# Designing a minibinder against dynein light chain

The target is dynein light chain from Cyclophyllidea.

Target sequence: MSLQKLKIDCEEGLLDTAIEAARKALSQSDSNRSRASYVRRVMDEKYGQAWCCVVGRDFGSELPYLPNHFAFFTVDNVSFLVCKSSENVIT

Starting binder sequence: PPARRRARFRILLPSKDGTGPDVFIGVVWVNFDPTDPEAVRDAQDMLDQLQYKFPQARIVVDVRPR

The predicted pose of the binder on its target:
């Protein structure tokens, strides 16, 4: 199906994992909250630390993230923002 | 049909000791058609997602015509 990369600041292997997780999330659930939770859990399990995933159809953001750990992309008109936050600032 | 709306979610965390002003973390905005129930749910789900990530945050919502 369609894939559009909106903003990428991460290694290609990490991006591939995020996109694959997003595709599976779309096939498993119609709920964006469940989709975000699934993708976040996949990223936490593989790359450790607290990941954030935000899912929606038509949104933008300006959020702090750990450099080289950010992917914002669209699969089938559903946008996924996947990033690792600067956790030391938020306690 | 009515004009589309933009919901702006500003994310504010309380200061560490609770005595200073809230700290601005970031913002998310959603464009949606307010007459489409699924689009409204998508915007509401965005608030839920942000509150999950920032459980201590105050999310200030501003909804305006796009």
């Amino acid at each position: 199906m369609s894939l559009q990369k909106l903003k990428i600041d991460c290694e290609e292997g990490l991006l591939d994992t995020a996109i694959e997780a997003a595709r599976k999330a779309l096939s498993q659930s119609d709920s964006n909250r469940s989709r975000a939770s699934y993708v976040r859990r996949v990223m936490d399990e593989k790359y450790g630390q607290a990941w954030c995933c935000v899912v929606g159809r038509d949104f933008g953001s300006e959020l702090p993230y750990l450099p080289n750990h950010f992917a914002f992309f669209t699969v089938d008109n559903v946008s996924f923002l996947v990033c690792k936050s600067s956790e030391n600032v938020i306690t | 049909p009515p004009a589309r709306r933009r919901a702006r979610f500003r994310i504010l965390l309380p200061s560490k000791d609770g005595t200073g002003p809230d700290v601005f973390i970031g913002v998310v905005w959603v464009n949606f058609d307010p007459t489409d129930p699924e689009a409204v749910r998508d915007a509401q789900d965005m608030l839920d997602q942000l509150q999950y990530k920032f459980p201590q945050a105050r999310i200030v919502v501003d909804v305006r015509p796009r």

Every structure and effect here is computational, so each verdict rests on a prediction and not on an assay.

## The binder's helix and second strand

Candidate 1 makes N31H, M46W and Y52D in the starting binder and is a much poorer predicted binder. On the second strand, H31 keeps the backbone hydrogen bond to target D58 but loses asparagine's other contacts with it. On the helix, M46 lies against target V54 and F59, while the bulkier W46 reaches only V54. Position 52 has no steady contact either way. Both losses could matter, but the substitutions cannot be separated.

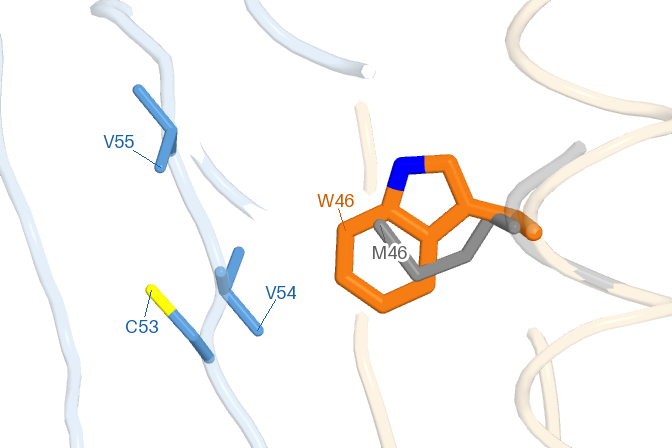
M46W near target C53, V54 and V55, with the old binder laid onto the new pose, the old side chain gray, the new one orange and target residues blue. Here and below, any dashes link polar atoms that lie close in one sampled model; a bond that most other predictions lack is treated as absent in the text.

Candidate 2, with D45E, Q49H and Y52A, is expected to bind more weakly than the running best, still the starting design. The binder's Q49 hydrogen-bonds to the backbone of target V55, whereas H49 rests against target V54 instead. E45 only grazes target N32, and A52 has no steady partner. The lost bond is a plausible cause, since a short, stiff ring cannot easily copy glutamine's reach.

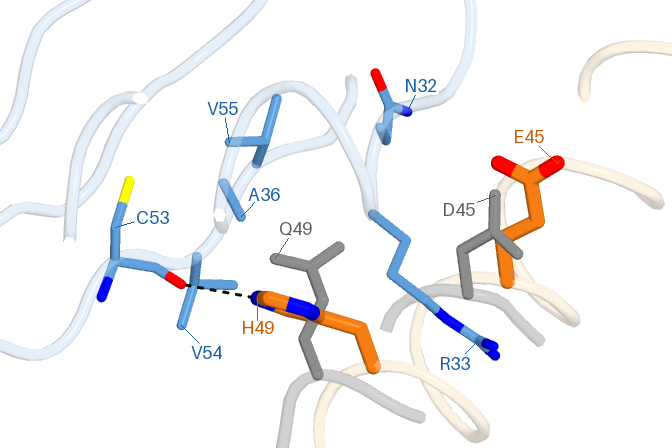
Q49H and D45E beside target N32, R33, A36 and C53 to V55.

In candidate 3, R4K, G26Q and Y52T are together expected to hurt badly. K4, on the binder's first strand, preserves the salt bridge to target D58. Q26 adds a hydrogen bond to target S61 and leans on target L63, while T52 stays out of contact. These contacts do not explain the drop, and show that added contacts need not improve a design.

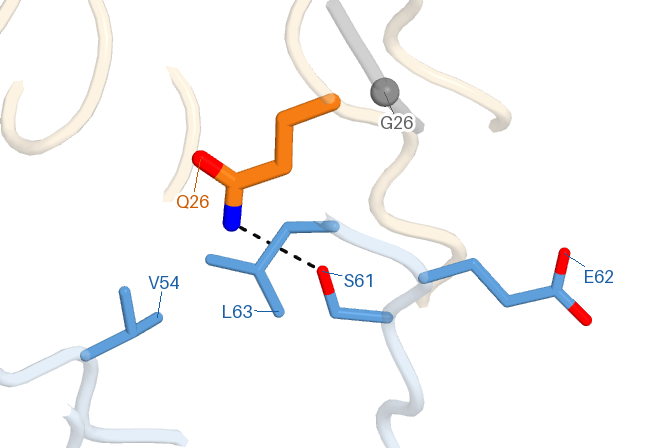
G26Q with target V54, S61, E62 and L63.

Candidate 4 carries N31S alone and is a poorer predicted binder. The backbone bond to target D58 survives, but the shorter serine loses asparagine's additional hydrogen bond and close fit. This suggests that the side chain contributes in the starting design.

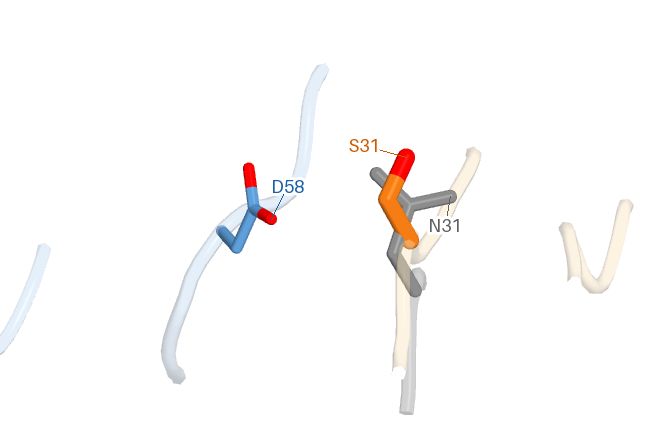
N31S next to target D58.

V27A, the only substitution in candidate 5, is expected to hurt. Binder position 27 still pairs with target E62 through the backbone, but alanine no longer nestles against that residue. Valine's branched side chain also suits a β-strand better, so both packing and strand stability may suffer.

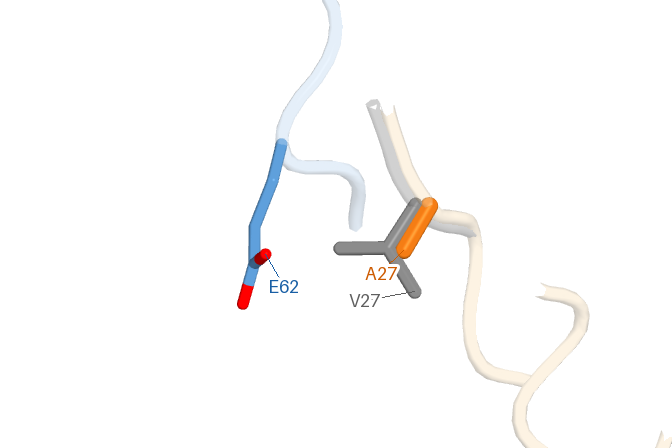
V27A next to target E62.

Candidate 6 combines I25L, N31D and M46I, and predicted binding is about unchanged. L25 touches target P64 as isoleucine does. D31 keeps only the backbone bond to target D58, while I46 retains target F59 and trades V54 for G56. Losing the side-chain contacts of N31 is evidently tolerable in this combination, perhaps because another substitution compensates. The running best stays.

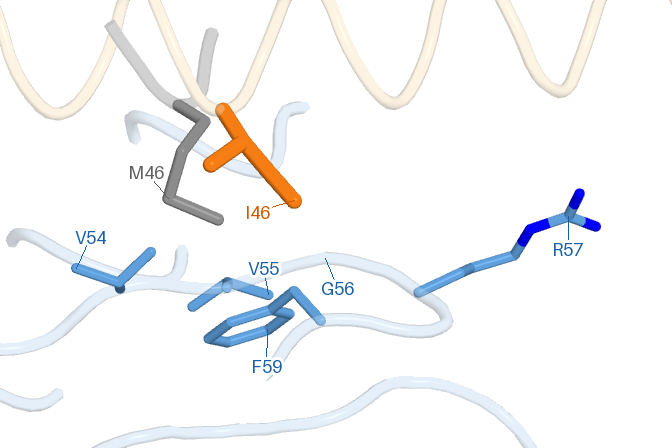
M46I among target V54, V55, G56, R57 and F59.

## Around target C52 to F59

With I25W, V30L and Q49F, candidate 7 is expected to be a far weaker binder. W25 spreads over target L63 and P64, and L30 settles against target F59, which binder M46 no longer reaches. F49 cannot hydrogen-bond to target V55 and only brushes C53 and V54 of the target. The added hydrophobic bulk apparently does not repay the lost contacts.

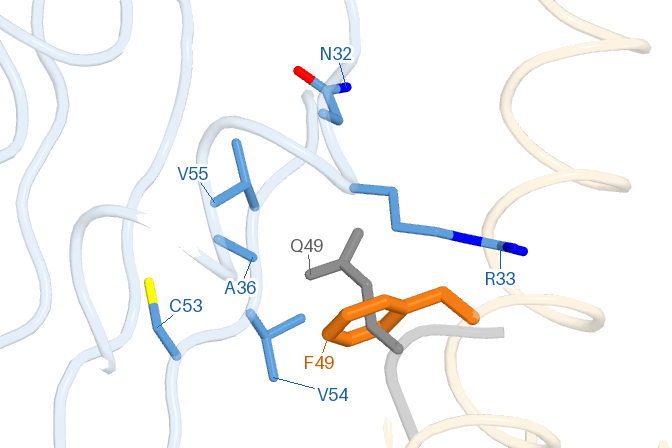
Q49F near target N32, R33, A36 and C53 to V55.

Candidate 8 introduces W29Y, Q49N and K53G, which are expected to hurt. N49 preserves the bond to the backbone of target V55, so that bond alone is no guarantee. Y29 keeps its backbone pairing with target G60 but loses tryptophan's broad cover of G60 and S61. G53 all but leaves target C52, and glycine tends to loosen a helix. Reduced packing is a reasonable explanation.

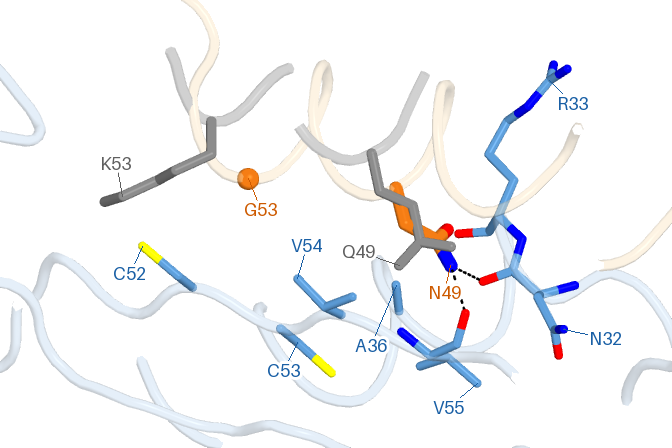
Q49N and K53G with target N32, R33, A36 and C52 to V55.

Candidate 9, bearing I25P, V30E and Q49M, is a much poorer predicted binder. The pose shifts. P25 now makes a backbone bond with target E62, but binder V27 and W29 lose theirs to target E62 and G60, and the salt bridge from binder R4 breaks. E30 finds no steady partner, and M49 touches several target residues without hydrogen-bonding to V55. Proline lacks a backbone NH and may upset the strand pairing, though it is not tested alone.

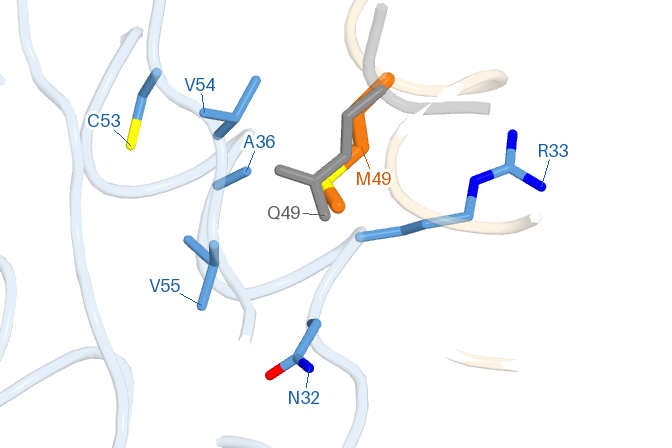
Q49M among target N32, R33, A36 and C53 to V55.

## The far end of the helix and its neighbors

D48Q, Y52T and F54L make candidate 10, which is expected neither to help nor to hurt. None of these helix and loop positions holds a steady target contact before or after, which fits the outcome. Y52T also appears in candidate 3, so it is unlikely to explain that drop by itself. The starting design remains the running best.

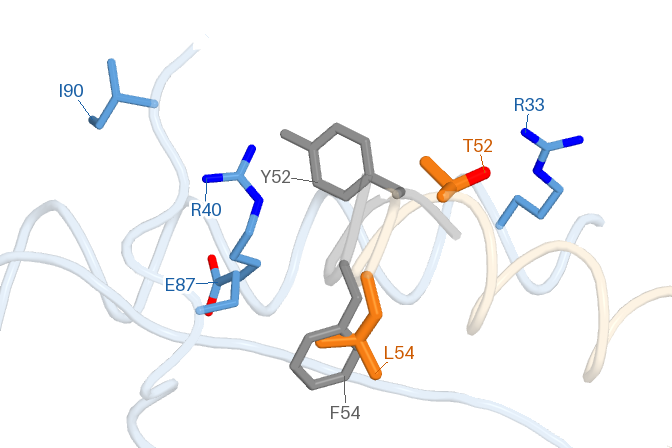
F54L and Y52T with target R33, R40, E87 and I90.

Candidate 11 makes the single substitution K53L and is a better predicted binder. Both lysine and leucine sit against target C52. Leucine offers a compact, nonpolar surface and favors a helix, so it probably suits this spot better than a flexible, charged side chain, especially with target R40 nearby. K53L is carried forward in the new running best.

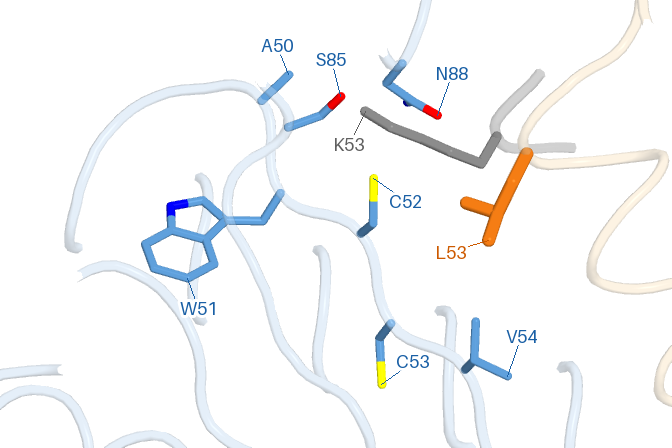
K53L beside target A50 to V54, S85 and N88.

Candidate 12 adds L13V, N31I and Q49M and is expected to bind far more weakly. Position 13 has no steady contact in either design. I31 still lies against target D58 and keeps the backbone bond, but its side chain cannot hydrogen-bond. M49 likewise touches target V54 but gives up the bond to V55, and binder D42 loses its hold on target R57. Nonpolar groups seem poor replacements for these amides.

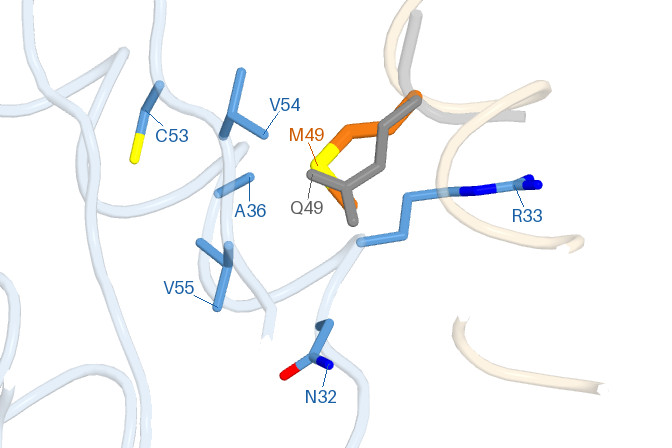
Q49M with target N32, R33, A36 and C53 to V55.

In candidate 13, V27I, Y52R and F54Y are expected to help. I27 maintains the backbone bond to target E62 and, like valine, is branched and suited to a strand. Y54 gains contact with target V89. R52 lies against target R33, where Y52 lies against target R40 in the K53L design. That brings like charges together, so the contacts only partly explain the gain. All three substitutions join the running best, with none individually credited.

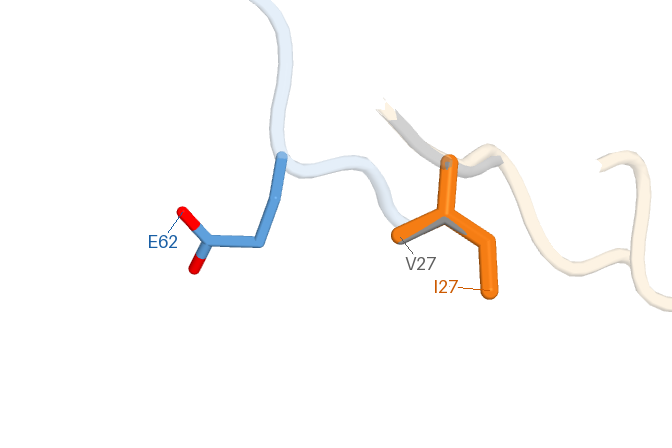
V27I next to target E62.

## The helix and strand over the target's sheet

Candidate 14 brings P34A, D42N and M46I and is expected to be a stronger binder. A34, in a loop, has no steady target contact, just like the proline. N42 keeps the packing and hydrogen bond to the backbone of target R57 but drops the bond to target N32. I46 again exchanges target V54 for G56 while holding F59.

Elsewhere, binder L13, V30 and L53 gain contacts with target V89, F59 and R40, respectively. Binder N31 loses its side-chain contacts with target D58, and binder D36 its salt bridge to target R57. Better packing may outweigh these polar losses, although M46I also belongs to the neutral candidate 6 and cannot claim the gain. This becomes the running best.

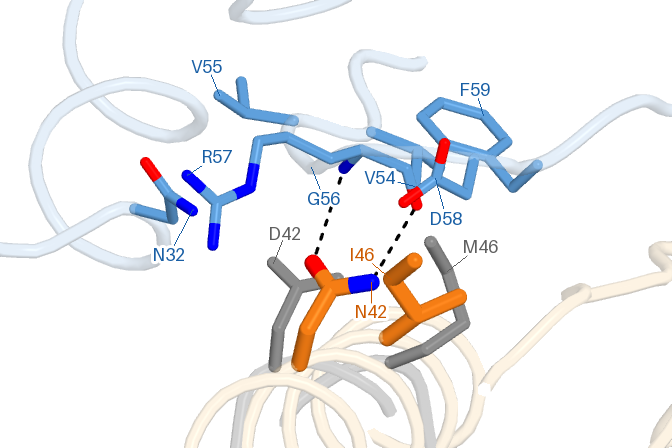
M46I and D42N with target N32 and V54 to F59.

V30S, N42D and L53P, in candidate 15, are expected to hurt severely. S30 only skims target F59, where valine fits closely. D42 forms a salt bridge with target R57 but loses the bond to its backbone. P53 still touches target C52 but not R40, and proline may distort the helix. The new charge pairing does not rescue the combination.

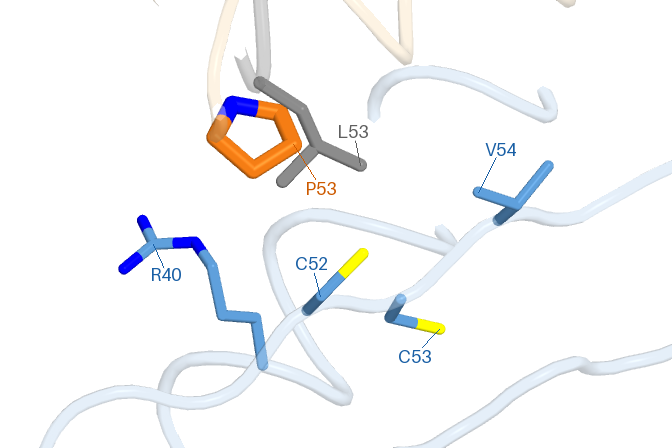
L53P near target R40, C52, C53 and V54.

Candidate 16, with I25L, V28K and L53E, is a far poorer predicted binder. No reliable pose emerges, so its contacts cannot be read. In the running best, V28 rests on target L63, and L53 on target C52 and R40. Placing charges at these packed positions is a likelier cause than I25L, which is tolerated in candidate 6.

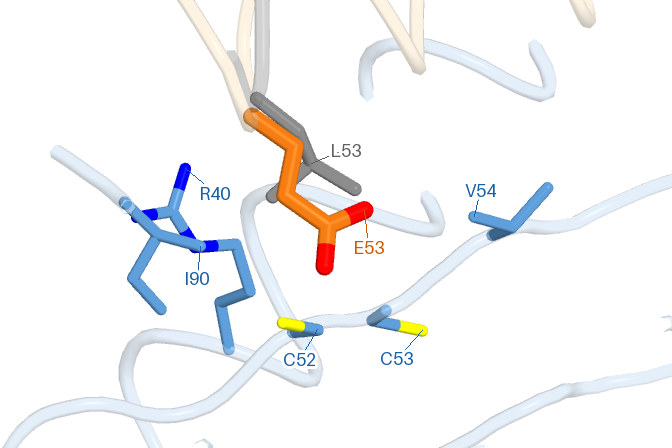
L53E, laid onto the earlier design's pose, with target R40, C52, C53, V54 and I90.

## What the target wants from a binder

The best design overall is candidate 14, carrying V27I, P34A, D42N, M46I, Y52R, K53L and F54Y. It is expected to bind far more strongly than the starting design, and its interface is predicted with confidence.

Final binder sequence: PPARRRARFRILLPSKDGTGPDVFIGIVWVNFDATDPEAVRNAQDILDQLQRLYPQARIVVDVRPR

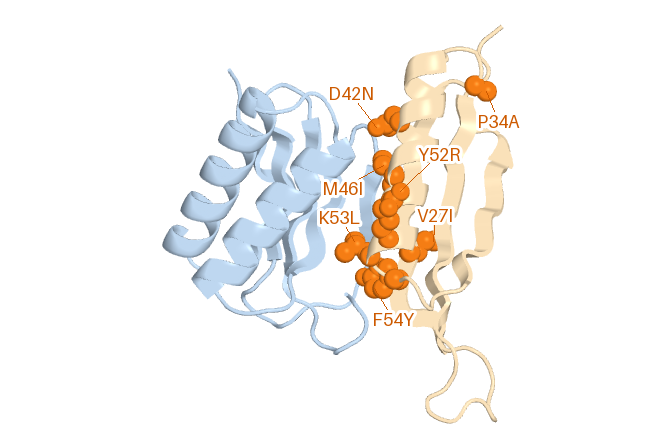
The whole final complex, with the target pale blue, the binder pale orange and side chains that differ from the start as orange spheres.

The predictions favor a binder strand whose positions 27, 29 and 31 pair through the backbone with target E62, G60 and D58. That strand does best with a branched hydrophobic residue at 27, tryptophan at 29, and valines at 28 and 30 against target L63 and F59. Asparagine is the safest choice at 31, although its side-chain contacts are absent from the final model.

On the binder's helix, the predictions favor glutamine at 49 to reach the backbone of target V55, since every candidate replacing it fares worse, though always alongside other substitutions. Leucine at 53, against target C52, is the only gain traced to a single substitution. N42 at target R57, I46 at target F59, R52 at target R33 and the loop's Y54 near target I90 are supported only as parts of combinations.

The predictions argue against trimming position 27, and more tentatively against large rings at 46 or 49, proline in the strand or helix, and polar or charged residues at 28, 30 and 53.